Researcher: The target is glutaredoxin from Sanguibacter gelidistatuariae: MVGTSAQTNRGDHVTTPTAPALTVTVVTANACHHCHDAIDVLMKNALSYQIDVREVPSSCAEGRELIATHRPPMSPLVLINGEYFSSGRLPRKKLRDYLNAHATPVVVDSDLTPQAARHHG

The starting design is a 77-residue minibinder: SPETERFRYIVDEILNKMEDKGINVDDELDELYEALIRDPKDKKLGRKFKEQLKKDSKKEIKYFKKEYEEFMRLMNQ

Folding the sequences together gives this model.
């Protein structure tokens, strides 16, 4: 008699934390030295923190609205969850402190439990 | 104003030159940068930025001092 192999692969709909990722909006412009730098820094931090980086050209409707609202003196304008964060060069310490305080760390499921041949060989 | 935009560009170029040389821009300089680009005519911020820049890079301080004095002269015309 073979034991029933029950595979419960249902997602339990458990209340999960709402908004586990911070949305970082980078409003870019042409010939923007710090735009590439900001993206590079943010993408590196995305390896450790749950952040969702989106680029918005200053020439599109959303970008124009954001520029009009926040009036950044230089590009890029960086917003986190819709709130002003920085303009021009992205400040590394300010970002690090903010992510440490507000971002959910990326949880890598590195469950490397060996596939034991627990089935008897 | 074109003078203000040119000055912001010069401050940005200074930070770029520091990065090209592998000199880290510390948090204090980053904070002063952000304040200065918002209010370039503020003499107190200009002096604070200059003082912090001197700690971080002697070569860039000479360049900043020259350009900052010219900027302030133009703003006082």
């Amino acid at each position: 008699m073979v034991g029933t192999s029950a595979q419960t692969n249902r997602g339990d709909h458990v209340t999960t934390p709402t908004a586990p990722a911070l949305t970082v909006t980078v409003v870019t412009a042409n010939a923007c030295h710090h735009c590439h730098d900001a993206i590079d820094v943010l993408m590196k931090n995305a390896l450790s923190y749950q952040i969702d980086v989106r680029e918005v050209p200053s020439s599109c409707a959303e970008g124009r609205e954001l520029i009009a609202t926040h009036r950044p003196p230089m590009s890029p304008l960086v917003l986190i969850n819709g709130e002003y964060f920085s303009s021009g060069r992205l400040p590394r310490k300010k970002l690090r402190d903010y992510l440490n305080a507000h971002a959910t760390p990326v949880v890598v499921d590195s469950d490397l439990t060996p596939q034991a041949a627990r089935h008897h060989g | 104003s074109p003078e203000t935009e040119r000055f912001r560009y010069i401050v940005d170029e200074i930070l770029n030159k520091m990065e090209d040389k592998g000199i880290n821009v510390d948090d204090e300089l980053d904070e002063l940068y952000e304040a200065l680009i918002r209010d370039p005519k503020d003499k107190k911020l200009g002096r604070k930025f200059k003082e912090q820049l001197k700690k971080d890079s002697k070569k860039e301080i000479k360049y900043f001092k020259k350009e900052y004095e010219e900027f302030m002269r133009l703003m006082n015309q």

Where do they meet?

Modeller: Binder helices 1 and 2 face target His34, the Pro73–Met74 loop, the strand around Tyr84 and a basic stretch that includes Arg89, Arg92, Lys93 and Arg96. All structures and binding effects here are computed, not measured.

Researcher: The best design so far is our reference at each step. What is the net effect of the binder mutation R8K?

Modeller: Essentially none is predicted, so Arg8 stays. Either side chain reaches from helix 1 to rest against target Met74, suggesting that both can do this job.

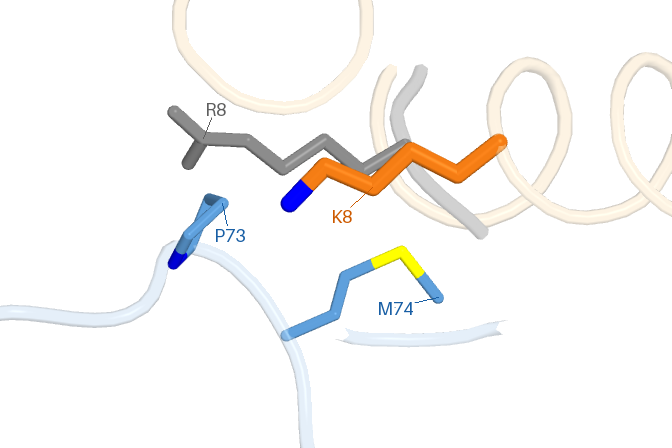
R8K near target Pro73 and Met74, with the old side chain gray, the new one orange and target residues blue. These views use one predicted model apiece and draw its polar contacts as dashes; the description keeps to bonds found in a majority of the models.

Researcher: Would K21E outcompete the reference?

Modeller: Plausibly yes, by a large predicted margin, and it becomes the reference. Neither residue at this helix 1 position touches the target consistently, so contacts don't explain it. Reversing the charge may suit the basic site at a distance.

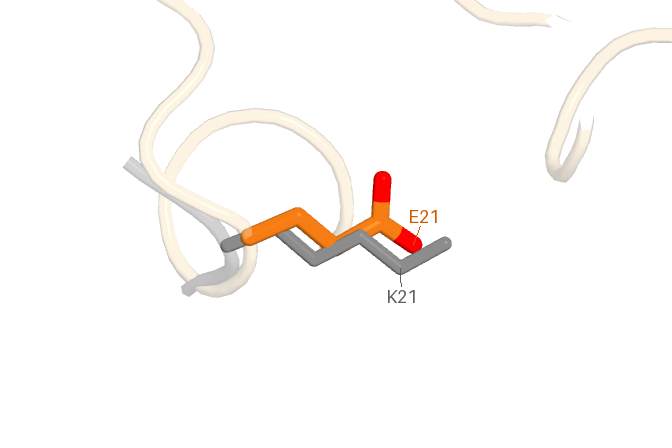
K21E, with the old binder laid onto the new pose and no target residue close enough to draw.

Researcher: Following E19Q, how does the binder compare?

Modeller: It is predicted to bind far worse. Glu19, in helix 1, forms salt bridges with target Arg89 and Arg92, whereas glutamine hydrogen-bonds to target Asp37 and Arg89. Other contacts shift too, and binder Asp27 loses its bridge to target Lys93. A neutral amide apparently cannot replace the charge.

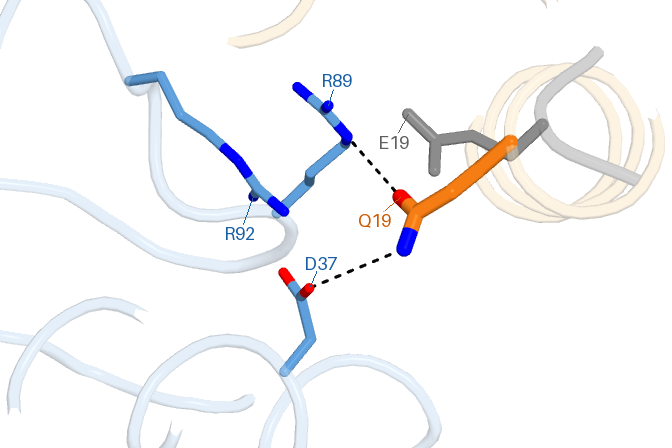
E19Q near target Asp37, Arg89 and Arg92, with the old binder laid onto the new pose.

Researcher: What is the net effect of E19L?

Modeller: A large predicted loss. Leucine cannot form salt bridges with the two target arginines, which probably matters, but the modelled complex is too uncertain to show new contacts.

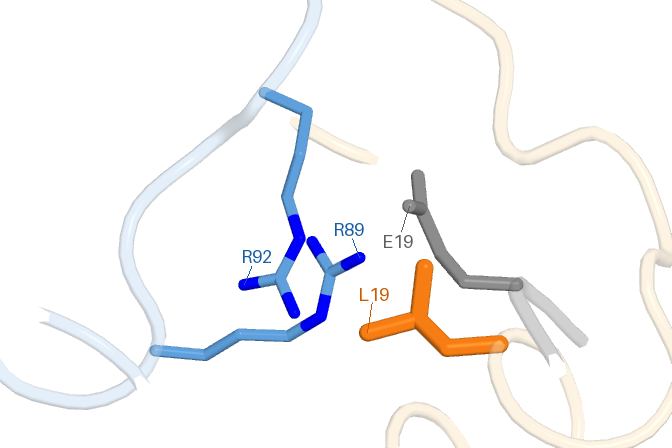
E19L laid onto the earlier design's pose, near target Arg89 and Arg92.

Researcher: Would I37L beat the reference?

Modeller: No, it is expected to lose heavily. Ile37, in helix 2, sits against target Pro73 and Met74, and the leucine variant cannot be placed reliably. Both are hydrophobic, so the fit may depend on where the side chain branches.

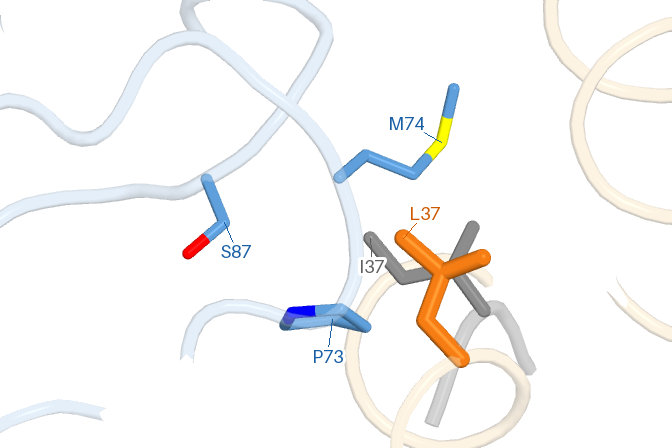
I37L laid onto the earlier design's pose, near target Pro73, Met74 and Ser87.

Researcher: How does binding compare after D30N?

Modeller: It is predicted to be worse. This helix 2 position still touches target Pro91 but loses its salt bridge to target Arg89, the likely cost. Binder Glu34 also trades its hydrogen bond with target Tyr84 for a bridge to target Lys94.

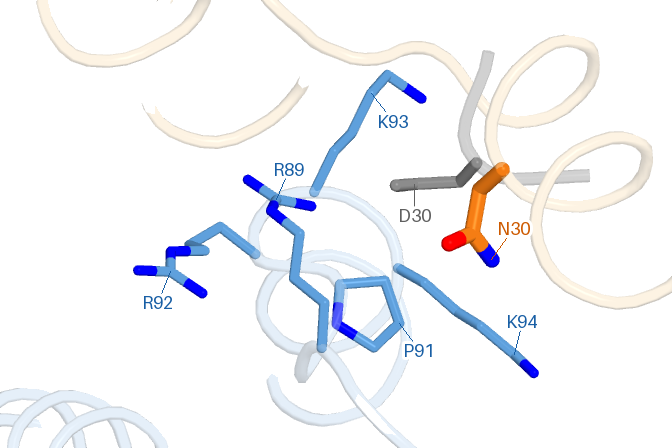
D30N with target Arg89, Pro91, Arg92, Lys93 and Lys94.

Researcher: What does L15A do to binding overall?

Modeller: It brings a large predicted loss. Leu15, in helix 1, lies against target Arg89. Alanine is probably too short to support that side chain, though no dependable arrangement emerges to confirm it.

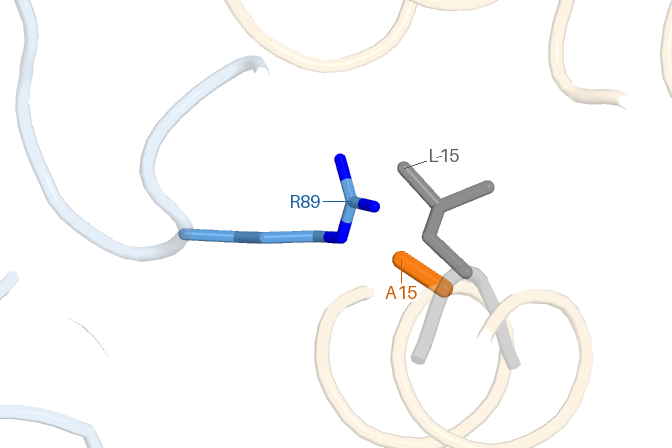
L15A laid onto the earlier design's pose, near target Arg89.

Researcher: Would L15N outcompete the reference?

Modeller: No, its predicted binding is far weaker, and its placement is again uncertain. Asparagine is closer to leucine in size but polar, so the contact with target Arg89 seems to need nonpolar bulk.

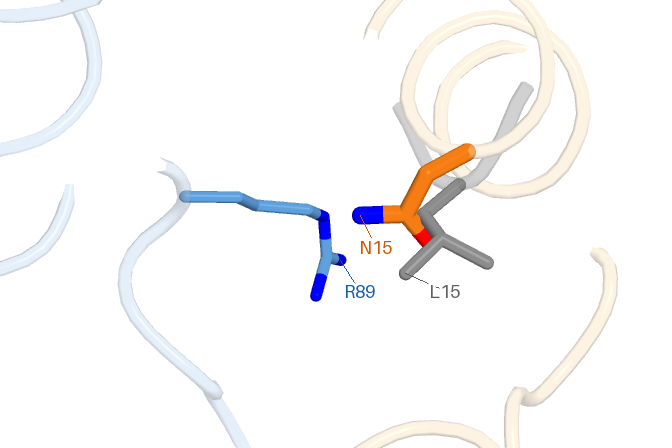
L15N laid onto the earlier design's pose, near target Arg89.

Researcher: How does the binder fare with V25E?

Modeller: It binds worse in the prediction. Val25, in the loop between the helices, only grazes target Arg89 and Lys93. Glutamate gains a salt bridge to that arginine, while binder Tyr9 loses contact with target His34. Binder Glu19 and Asp30 already pair with the arginine, so another acid may crowd them.

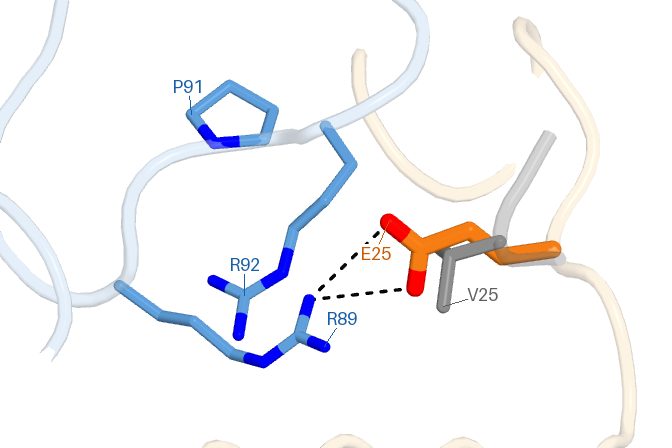
V25E with target Arg89, Pro91 and Arg92.

Researcher: What is the net effect of D27S?

Modeller: A large loss in modelled binding. Asp27, in helix 2, bridges to target Lys93 despite lying near the like charge of target Asp97. Serine hardly reaches the lysine, and binder Tyr9 again leaves target His34. The lost attraction seems to outweigh any relief from repulsion.

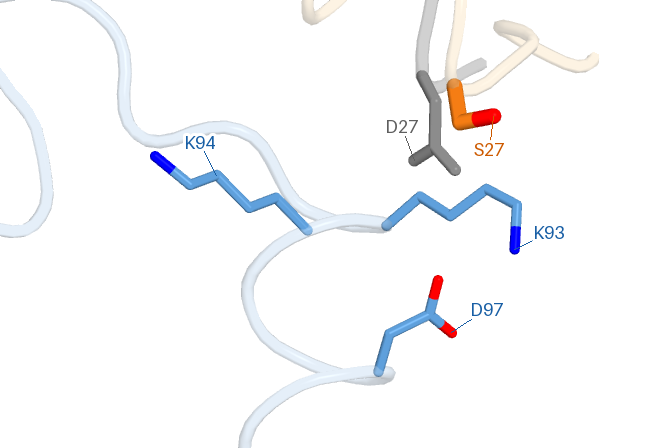
D27S with target Lys93, Lys94 and Asp97.

Researcher: Would E19W win against the reference?

Modeller: No, it is predicted to fall far behind, with no trustworthy placement. Tryptophan offers bulk but no charge for target Arg89 and Arg92. Together with glutamine and leucine, it points to a need for the acid.

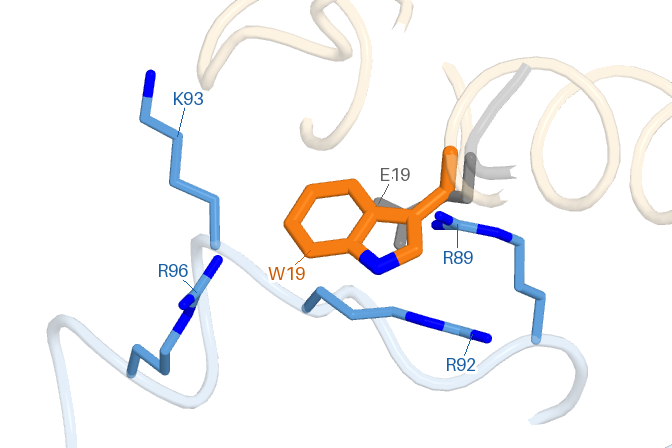
E19W with target Arg89, Arg92, Lys93 and Arg96.

Researcher: Following E34Y, how does binding compare?

Modeller: It is computed to be far worse. Glu34, in helix 2, hydrogen-bonds to target Tyr84. A bulky ring may not fit there, but the variant's geometry is too uncertain to say.

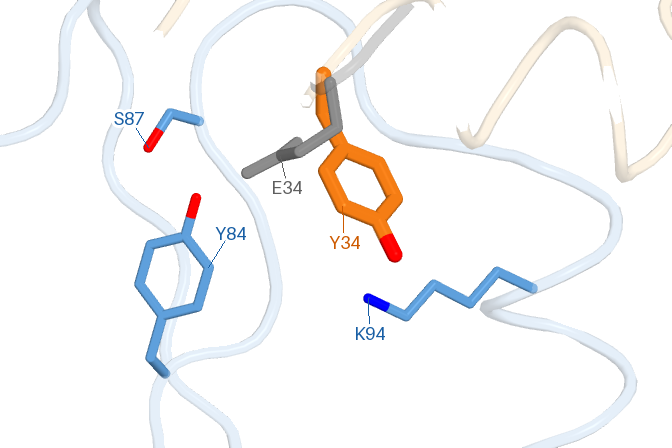
E34Y laid onto the earlier design's pose, near target Tyr84, Ser87 and Lys94.

Researcher: What is the overall effect of D12A?

Modeller: A large predicted gain, so it joins K21E in the reference. Asp12, in helix 1, touches and hydrogen-bonds to target His34, while alanine keeps only the packing. That bond may not have repaid the cost of stripping water from a carboxylate, and alanine also favors a helix.

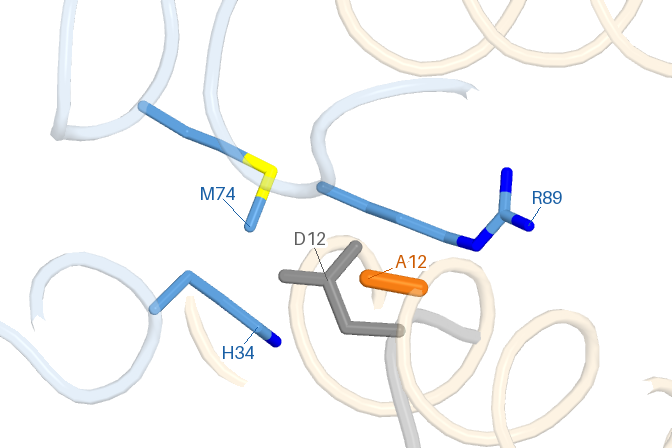
D12A with target His34, Met74 and Arg89.

Researcher: Would N24D outcompete this reference?

Modeller: Yes, it is predicted to, and it is carried forward. Asn24, in the loop, has no lasting target contact, whereas aspartate rests against target Lys93 and bridges to target Arg96, plausibly the source of the gain. Binder Asn16 and Glu19 also add contacts with target Arg92. Binder Ala12 shifts from target His34 to Arg89, and binder Asp27 stops packing against target Lys93.

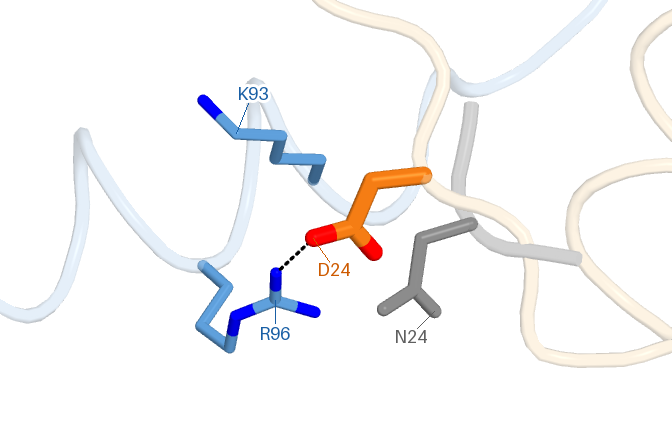
N24D with target Lys93 and Arg96.

Researcher: How does the binder compare after E28K?

Modeller: It is expected to bind worse. Neither side chain at this helix 2 position steadily engages the target. However, binder Glu19 loses hydrogen bonds to the backbone of target Arg92 and Lys93, and binder Asn16 loses its packing against that arginine. Added positive charge may be unfavorable near this basic surface.

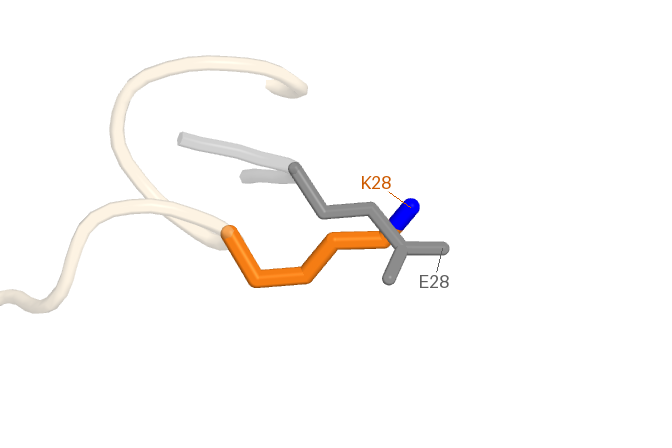
E28K, with no target residue close enough to draw.

Researcher: What is the net effect of E31D?

Modeller: No clear change is predicted, so Glu31 stays. Neither residue at this helix 2 position holds a target contact, and the charge is preserved, which may explain the tolerance.

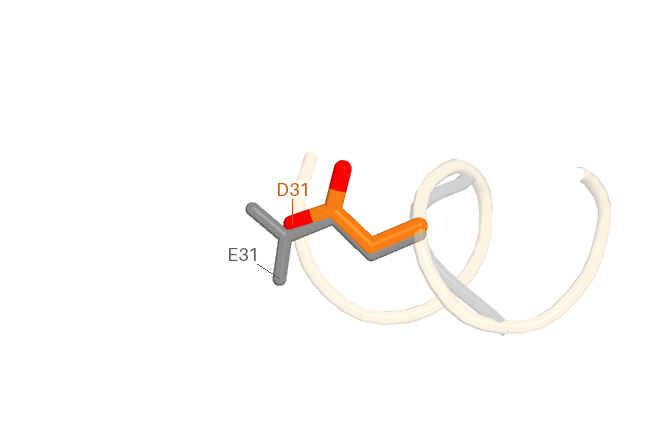
E31D, with no target residue close enough to draw.

Researcher: Which design is best overall?

Modeller: The one carrying D12A, K21E and N24D, predicted to bind far better than the start: SPETERFRYIVAEILNKMEDEGIDVDDELDELYEALIRDPKDKKLGRKFKEQLKKDSKKEIKYFKKEYEEFMRLMNQ

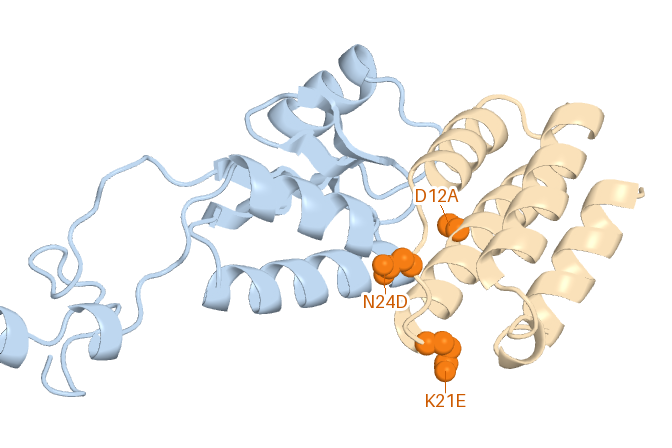
The final complex, with the target pale blue, the binder pale orange and side chains that differ from the start as orange spheres.

Researcher: What does this target want from a binder?

Modeller: The predictions favor well-placed acids facing its basic stretch. Target Arg89 is central, with salt bridges from binder Glu19 and Asp30 and packing from binder Ala12, Leu15 and Tyr33. Binder Asp20 and Asp24 pair with target Arg92 and Arg96, respectively. Acids are also preferred at binder positions 21, 27 and 28, even without salt bridges in the final complex.

Along helix 2, the predictions favor keeping Glu34 for its hydrogen bond to target Tyr84, and Ile37 for its fit against target Pro73 and Ser87. They disfavor neutralizing binder positions 19, 27 or 30, making 15 small or polar, and putting lysine at 28, tyrosine at 34 or leucine at 37. Negative charge is not favored everywhere: position 12 does better with a small alanine, and position 25 with valine.